The target is mouse protein canopy homolog 2.

Target sequence: RRSQDLHCGACRALVDELEWEIARVDPKKTIQMGSFRINPDGSQSVVEVPYARSEAHLTELLEEVCDRMKEYGEQIDPSTHRKNYVRVVSRNGESSELDLQGIRIDSDISGTLKFACESIVEEYEDELIEFFSREADNVKDKLCSKRTDLCDHALHRSHDEL

Starting minibinder sequence: SRRMRRRIKKRLQELAKKLELEIMKNIIKILEVQKANNDQAEIKMHQEIIATLKIMKKTTIGMIRTIEAME

Here is the predicted structure of the unmutated complex.
Amino acid sequence: RRSQDLHCGACRALVDELEWEIARVDPKKTIQMGSFRINPDGSQSVVEVPYARSEAHLTELLEEVCDRMKEYGEQIDPSTHRKNYVRVVSRNGESSELDLQGIRIDSDISGTLKFACESIVEEYEDELIEFFSREADNVKDKLCSKRTDLCDHALHRSHDEL
Amino acid sequence: SRRMRRRIKKRLQELAKKLELEIMKNIIKILEVQKANNDQAEIKMHQEIIATLKIMKKTTIGMIRTIEAME
Repeated sequence: RRSQDLHCGACRALVDELEWEIARVDPKKTIQMGSFRINPDGSQSVVEVPYARSEAHLTELLEEVCDRMKEYGEQIDPSTHRKNYVRVVSRNGESSELDLQGIRIDSDISGTLKFACESIVEEYEDELIEFFSREADNVKDKLCSKRTDLCDHALHRSHDEL
Repeated sequence: SRRMRRRIKKRLQELAKKLELEIMKNIIKILEVQKANNDQAEIKMHQEIIATLKIMKKTTIGMIRTIEAME
């Protein structure tokens, strides 16, 4: 049985990890796309495209990205009492402003988060590649709330007063 | 060999992540002790563990950088 907070958290973490991996790639790096051509003068040419958002790179990222969920903890939001999933391992020495109060770190939590992440990748791989390859804005909201129901089902639309 | 260096580098990177997770667990434990009874001896114990873990993490990162310099 899956909680909506778990799958919403997994989806948000998945997008964050993909955005970070894409952003750290040298924007000038390219990858050879497809076949060689023989030009009329007898020379060969190849088509190169940017690597960071290439399908080859995104496919590789999707195969490994859910392993990053072991770097996450669970936090109860004091204002909404909802469970949030937050990264607790720093990235490249970045300053942490994370309030560790109320955060739990254990292998059962990260394992469950990883399983949810893998389910999302398996179901939405095509959407993930589409959004990231075309440099879509606000992928987290578009995927996790609009294209899927992962984040919106636990929010205002379900109204307990009904 | 290059393959051996890549394998060792990956192991060191995983160790650095595990060390950071242990640091965070000890910080969380300090916060819990402060809220419960503020036992200064227990807090100091966790602070000493954190200091040791930070040294181990710094050493691990240094080894990673040494391997990167060989590439």

Every structure and every effect on binding described here is predicted by computation, not measured.

What happens when the binder has arginine in place of Ile27, on its first helix, and leucine in place of Lys57, on its second?

Prediction: The pair is expected to enhance affinity slightly. Arg27 rests against the target's Leu100 as isoleucine did, probably through the hydrocarbon part of its side chain. Position 57 gives up a marginal contact with the target's Ser90, and the binder's Leu31 leaves the target's Gln101, so the contacts do not explain the gain. This mutant becomes the baseline, the best design so far, on which further mutations are made and judged.

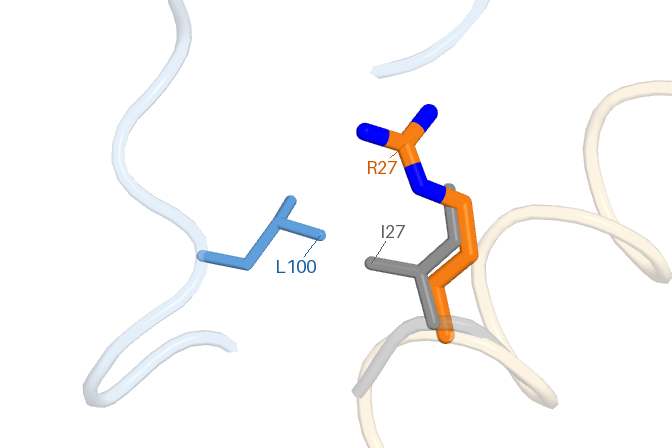
Arginine in place of Ile27 beside the target's Leu100, with the old side chain gray, the new one orange and target residues blue. Each close-up shows one of several predicted models, with close polar atoms joined by dashes; some don't hold up in repeat predictions, and the text doesn't count them.

What follows from glutamine in place of both Glu20 and Met24 on the binder's first helix?

Prediction: This is predicted to be severely damaging. In the baseline, Glu20 lies against the target's Val89 and hydrogen-bonds to its Ser90, while Met24 meets its Leu100. The mutant cannot be placed reliably on the target, and this comparison cannot apportion the blame.

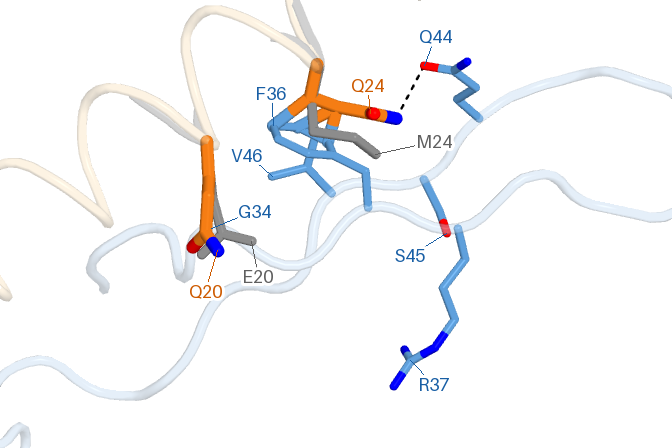
Glutamine in place of Glu20 and Met24, with the old binder overlaid on the new pose near target residues including Phe36, Arg37 and Gln44.

How does the binder fare with phenylalanine in place of Glu20 and asparagine in place of Lys35, both on the first helix?

Prediction: A large reduction in affinity is expected. A phenylalanine side chain cannot hydrogen-bond to the target's Ser90 and may be too bulky for that loop. Lys35 only grazes the target's Gln101, but with no dependable model of the complex, either mutation could be responsible.

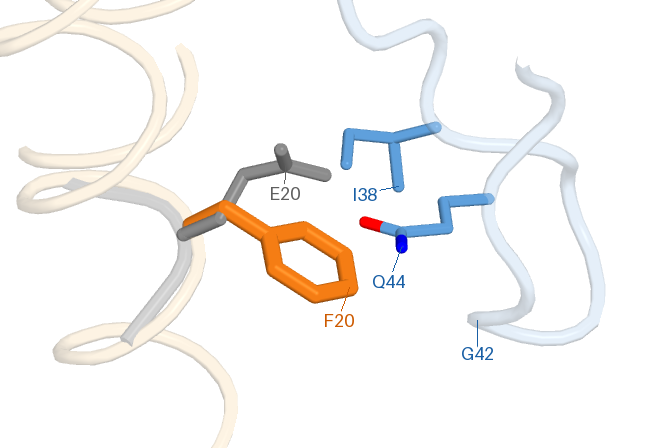
Phenylalanine in place of Glu20, with the old binder overlaid on the new pose near the target's Ile38, Gly42 and Gln44.

What about tyrosine in place of the binder's Lys35, with nothing else changed?

Prediction: The mutation is predicted to be highly damaging. The binder no longer finds a well-defined position on the target. Lysine's faint contact with the target's Gln101 does not account for so large an effect.

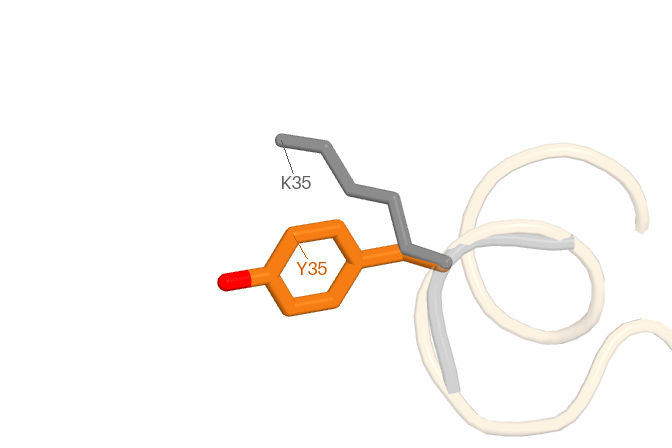
Tyrosine in place of Lys35, with the old binder overlaid on the new pose and no target residue close enough to draw.

What is the effect of histidine in place of Lys17, on the binder's first helix?

Prediction: It is expected to reduce affinity. Lys17 touches the target's Val89 and forms a salt bridge with its Glu71, although it also sits near the target's positively charged Arg68. Histidine is shorter and mostly neutral, so it may forfeit the salt bridge without compensation, but the mutant's pose is too uncertain to confirm this.

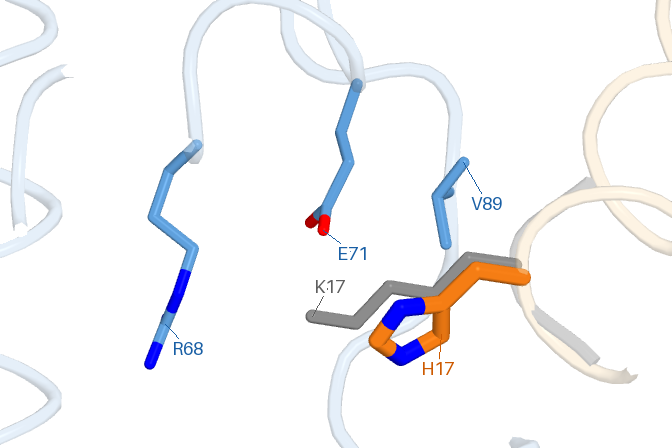
Histidine in place of Lys17, with the target's Arg68, Glu71 and Val89.

How does leucine in place of the binder's Met24 compare with the baseline?

Prediction: This exchange is predicted to be damaging. Met24 lies against the target's Leu100, whereas the mutant has no trustworthy placement. Both side chains are hydrophobic, so the difficulty may be shape, with branched leucine fitting less readily than flexible methionine.

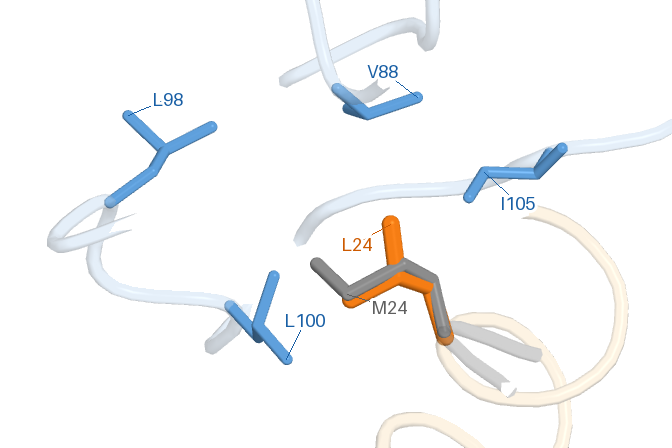
Leucine in place of Met24, with the target's Val88, Leu98, Leu100 and Ile105.

What if the binder's first helix carries leucine in place of Met4 and arginine in place of Lys25?

Prediction: The pair is predicted to be tolerated, and the baseline stays. Position 4 has no lasting contact with the target in either form. Arg25 keeps the packing against the target's Ile105 and adds a hydrogen bond to its backbone, while the binder's Lys17 slips off the target's Val89. An added hydrogen bond need not bring a net gain.

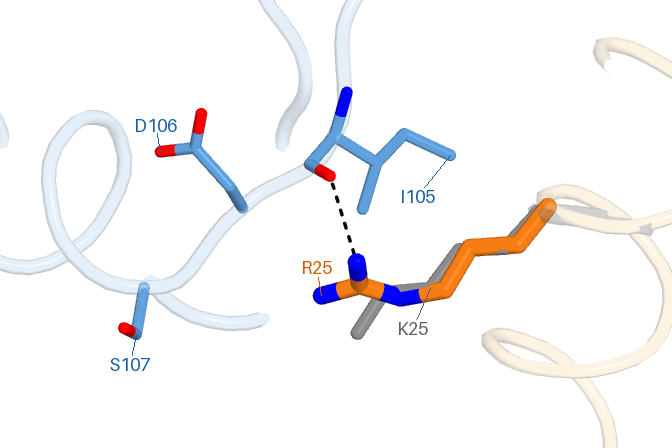
Arginine in place of Lys25, with the target's Ile105, Asp106 and Ser107.

What does lysine in place of Gln40 do on the binder's second helix?

Prediction: Affinity is expected to stay about the same, and the mutation is not kept. Neither side chain engages the target steadily, which probably explains why the added charge matters little. The binder's Lys17 again loses touch with the target's Val89 at no evident cost.

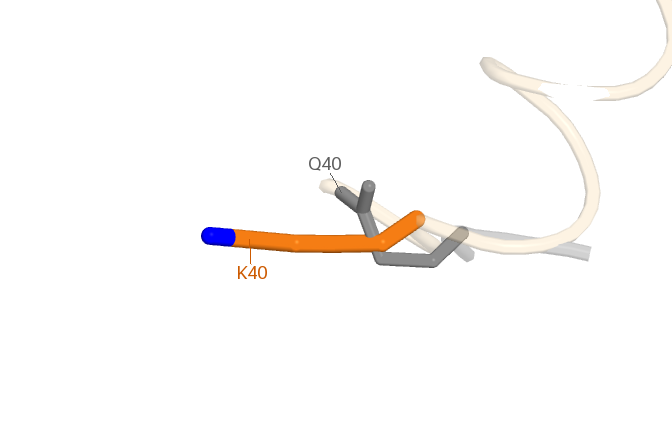
Lysine in place of Gln40, with no target residue close enough to draw.

What results from valine in place of the binder's Lys17 together with glutamine in place of its Met24?

Prediction: Together they are expected to reduce affinity. Valine cannot form the salt bridge to the target's Glu71, and glutamine brings a polar group to a position facing its Leu100. Either could contribute, but the model leaves the mutant's contacts unresolved.

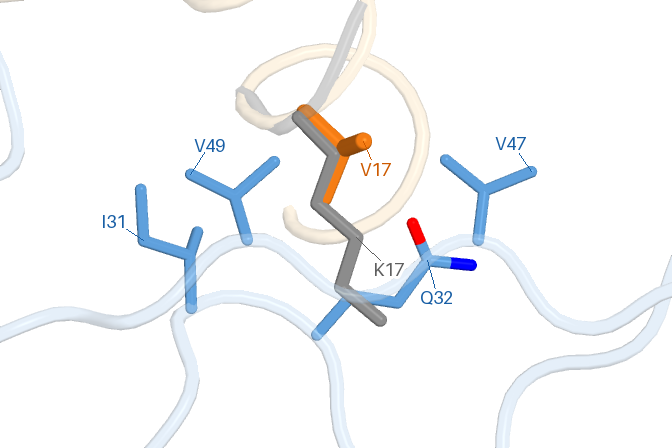
Valine in place of Lys17, with the old binder overlaid on the new pose near the target's Ile31, Gln32, Val47 and Val49.

How does the binder respond to glutamate in place of Lys17 and valine in place of Arg27?

Prediction: The combination is predicted to be very damaging. Glutamate would put a negative charge beside the target's Glu71, turning attraction into repulsion, and valine may be too short to reach its Leu100. Both explanations are inferences, since no convincing bound arrangement emerges.

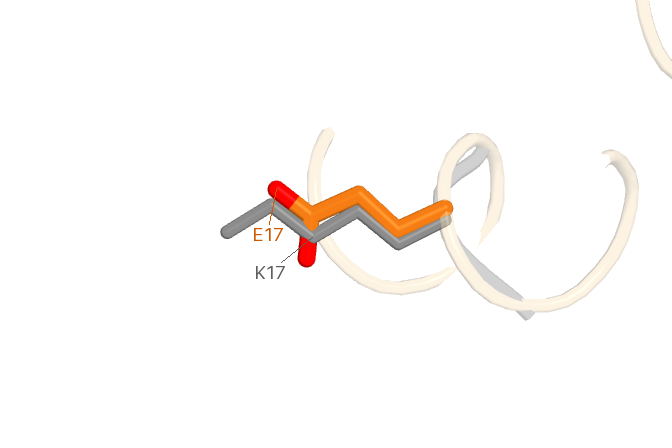
Glutamate in place of Lys17, with the old binder overlaid on the new pose and no target residue close enough to draw.

What happens with arginine in place of Lys25 on the binder's first helix and leucine in place of His46 on its second?

Prediction: These mutations are predicted to be tolerated, and neither is carried forward. Arg25 leans on the target's Ile105 as lysine does, here without a backbone hydrogen bond, and position 46 makes no persistent contact before or after. Apart from the binder's Lys17 leaving the target's Val89, the interface changes little.

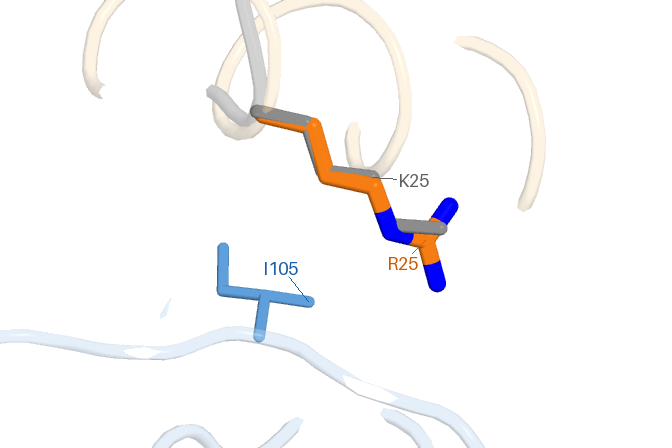
Arginine in place of Lys25, with the target's Ile105.

What about alanine in place of the binder's Met24 and methionine in place of its neighbour Lys25?

Prediction: Little change in affinity is expected, so the baseline stands. Ala24 touches the target's Val88 instead of its Leu100, Met25 retains the contact with its Ile105, and the binder's Lys17 loses the target's Val89. Position 25 seems to need hydrocarbon more than charge, and a small residue at 24 is acceptable, at least in this pairing.

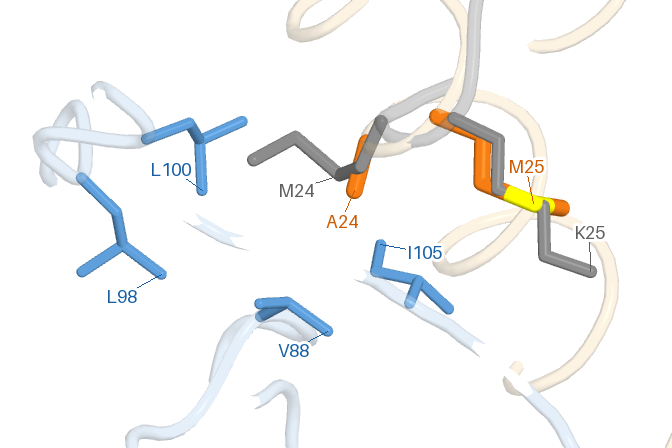
Alanine in place of Met24 and methionine in place of Lys25, with the target's Val88, Leu98, Leu100 and Ile105.

What does glutamine in place of the binder's Glu20 do on its own?

Prediction: It is predicted to be strongly advantageous, and this mutant becomes the baseline. Gln20 preserves the packing on the target's Val89 and the hydrogen bond to its Ser90, and adds hydrogen bonds to the target backbone at Ser90 and Gly93. Nearby, the binder's Met24 gains contact with the target's Ser95 and Ser96, and the binder's Arg27 bonds to the backbone of that same Ser96.

Glutamine's amide can donate as well as accept hydrogen bonds, whereas charged glutamate only accepts them, which may be why it suits this loop. The same mutation fared badly alongside glutamine in place of Met24, so a pair can conceal a useful change.

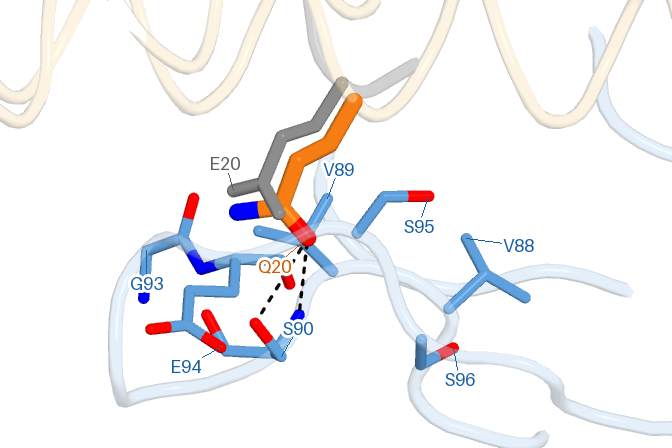
Glutamine in place of Glu20, with target residues including Val89, Ser90, Gly93, Ser95 and Ser96.

From this baseline, what is the effect of glutamate in place of Gln20 and leucine in place of His46?

Prediction: The pair is expected to reduce affinity sharply. The amide that bonds to the target backbone at Ser90 and Gly93 is gone, and the binder's placement becomes uncertain. Position 20 is the likelier cause, since its effect has been isolated and the binder's His46 has no steady partner on the target.

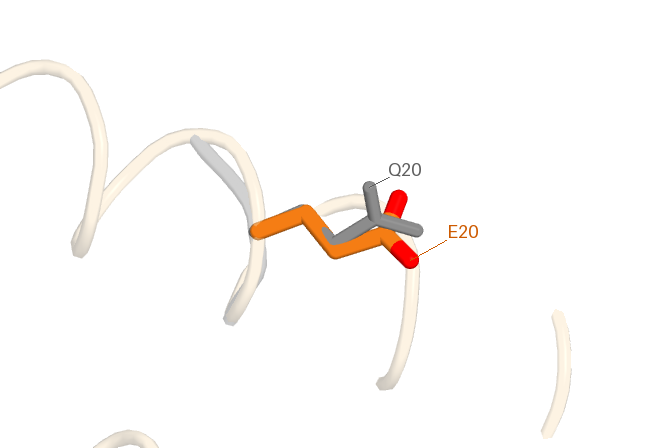
Glutamate in place of Gln20, with the old binder overlaid on the new pose and no target residue close enough to draw.

How does the binder fare with lysine in place of both Arg27 and Leu57?

Prediction: This mutant is predicted to lose much of its affinity. In the baseline, Arg27 hydrogen-bonds to the target backbone at Ser96 and Leu98, while Leu57 now rests against the target's Glu94 and Ser95. Lysine lacks both arginine's broad hydrogen-bonding group and leucine's compact nonpolar surface. Either loss might loosen the hold on the loop, though no reliable pose is available to show it.

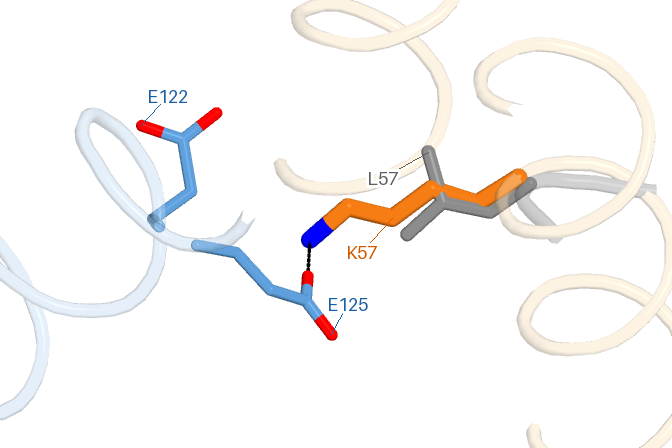
Lysine in place of Leu57, with the old binder overlaid on the new pose near the target's Glu122 and Glu125.

What follows from valine in place of Lys17 on the binder's first helix and methionine in place of Ile61 on its second?

Prediction: The pair is expected to enhance affinity greatly, and both mutations enter the baseline. Val17 still packs against the target's Glu71 and Val89, giving up the salt bridge but also removing a positive charge near the target's Arg68. Met61 touches the target's Gly93, where isoleucine touched both Gly93 and Glu94.

The binder's Glu14 also loses a salt bridge to the target's Lys70, and its Gln20 loses the hydrogen bond to the target's Gly93. Relief of repulsion may help, but these contacts do not readily explain the gain, and neither mutation can be credited alone.

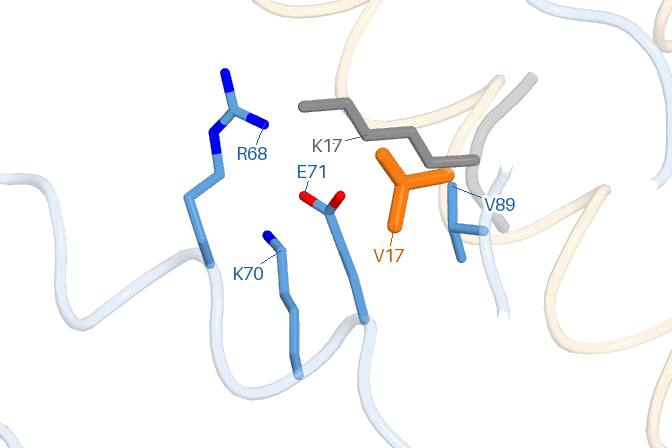
Valine in place of Lys17, with the target's Arg68, Lys70, Glu71 and Val89.

What if the binder now has glutamine in place of Met24 and lysine in place of Arg27?

Prediction: This is predicted to be damaging, though with some doubt. Gln24 keeps the contact with the target's Leu100 and bonds to its Val88 backbone, but lacks methionine's contacts with its Ser95, Ser96 and Ile105. Lys27 still reaches the target's Leu100 and Ser96 backbone, but not its Leu98.

Elsewhere, the binder's Val17 leaves the target's Val89, the binder's Gln20 shifts its packing from the target's Ser90 to Gly93, and the binder's Arg65 gains a salt bridge with the target's Glu94. The gains may fall short of the losses.

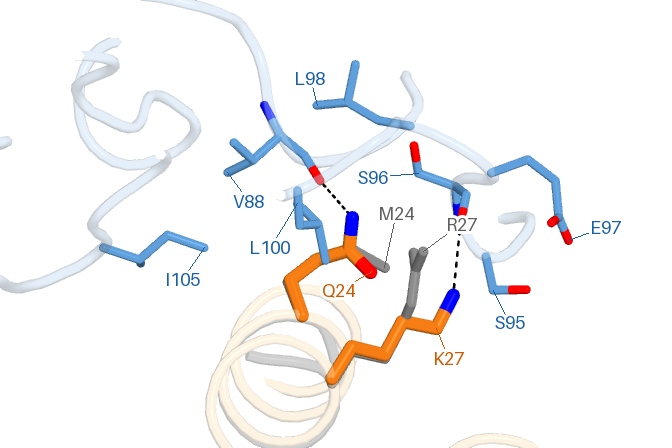
Glutamine in place of Met24 and lysine in place of Arg27, with target residues including Val88, Ser96, Leu98 and Leu100.

What results from leucine in place of the binder's Val17 and glutamine in place of its Met61?

Prediction: A steep drop in affinity is expected. Leu17 meets the target's Lys70 instead of its Glu71 and Val89, and Gln61 loses hold of the target's Gly93. The binder's Gln20 also loses its packing and hydrogen bonds with the target's Ser90. New contacts from the binder's Leu21 and Met24, to the target's Ile105 and Val88 respectively, suggest that the helix has shifted, which either mutation could cause.

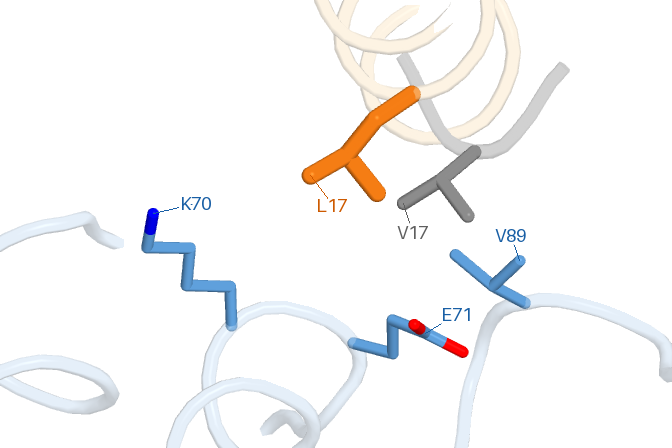
Leucine in place of Val17, with the target's Lys70, Glu71 and Val89.

How does the binder respond to glutamine in place of Met24 and isoleucine in place of Lys25?

Prediction: The pair is predicted to be tolerated and does not replace the baseline. Gln24 sits against the target's Val88 and Leu100 and bonds to the Val88 backbone, while Ile25 maintains contact with the target's Ile105. The binder's Arg27 and Lys54 gain salt bridges with the target's Glu97. These may offset the loss of methionine's wider contacts and of the packing between the binder's Gln20 and the target's Ser90.

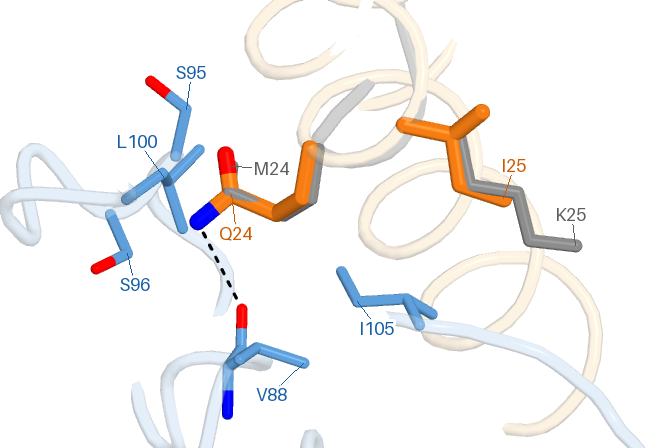
Glutamine in place of Met24 and isoleucine in place of Lys25, with the target's Val88, Ser95, Ser96, Leu100 and Ile105.

The best design overall has valine in place of Lys17, glutamine in place of Glu20, arginine in place of Ile27, leucine in place of Lys57 and methionine in place of Ile61. It is predicted to be far better than the starting binder, and its interface is modelled with confidence.

Final sequence: SRRMRRRIKKRLQELAVKLQLEIMKNRIKILEVQKANNDQAEIKMHQEIIATLKIMLKTTMGMIRTIEAME

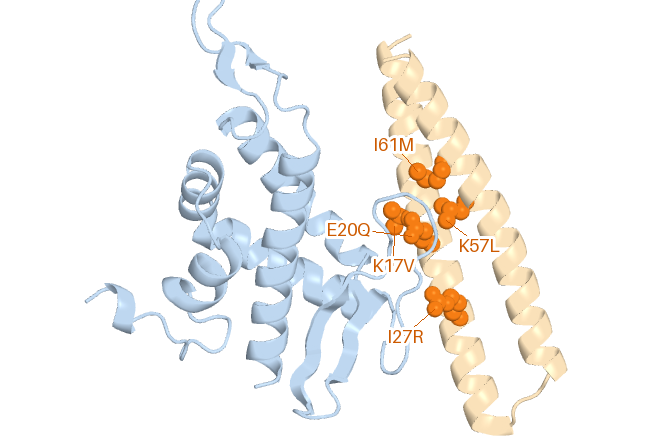
The whole final complex, with the target pale blue, the binder pale orange and the side chains that differ from the start as orange spheres.

Against this target, the predictions favor a helix that combines hydrogen bonds to the loop backbone with nonpolar packing between the target's Val89 and Ile105. The clearest preference is for glutamine at binder position 20, bonding to the target's Ser90. Arginine is favored at 27, where it reaches the target backbone at Ser96 and Leu98, though it is only tested in pairs. Valine at 17, leucine at 57 and methionine at 61 carry the same caveat: the first lies against the target's Glu71 and Val89, and the others meet its Glu94 and Gly93 from the second helix. The binder's Leu21, Ile28 and Leu31, never varied here, cover the target's Val89, Leu100, Ile103 and Ile105.

Binder position 25 accepts lysine, arginine, methionine or isoleucine, each offering hydrocarbon to the target's Ile105. At 24, methionine makes broad contacts, while alanine and glutamine are tolerated in particular combinations. The predictions argue against glutamate at 20, histidine at 17, leucine at 24 and tyrosine at 35. On the weaker evidence of paired mutations, they also disfavor phenylalanine at 20, glutamate or leucine at 17, lysine or valine at 27, lysine at 57 and glutamine at 61.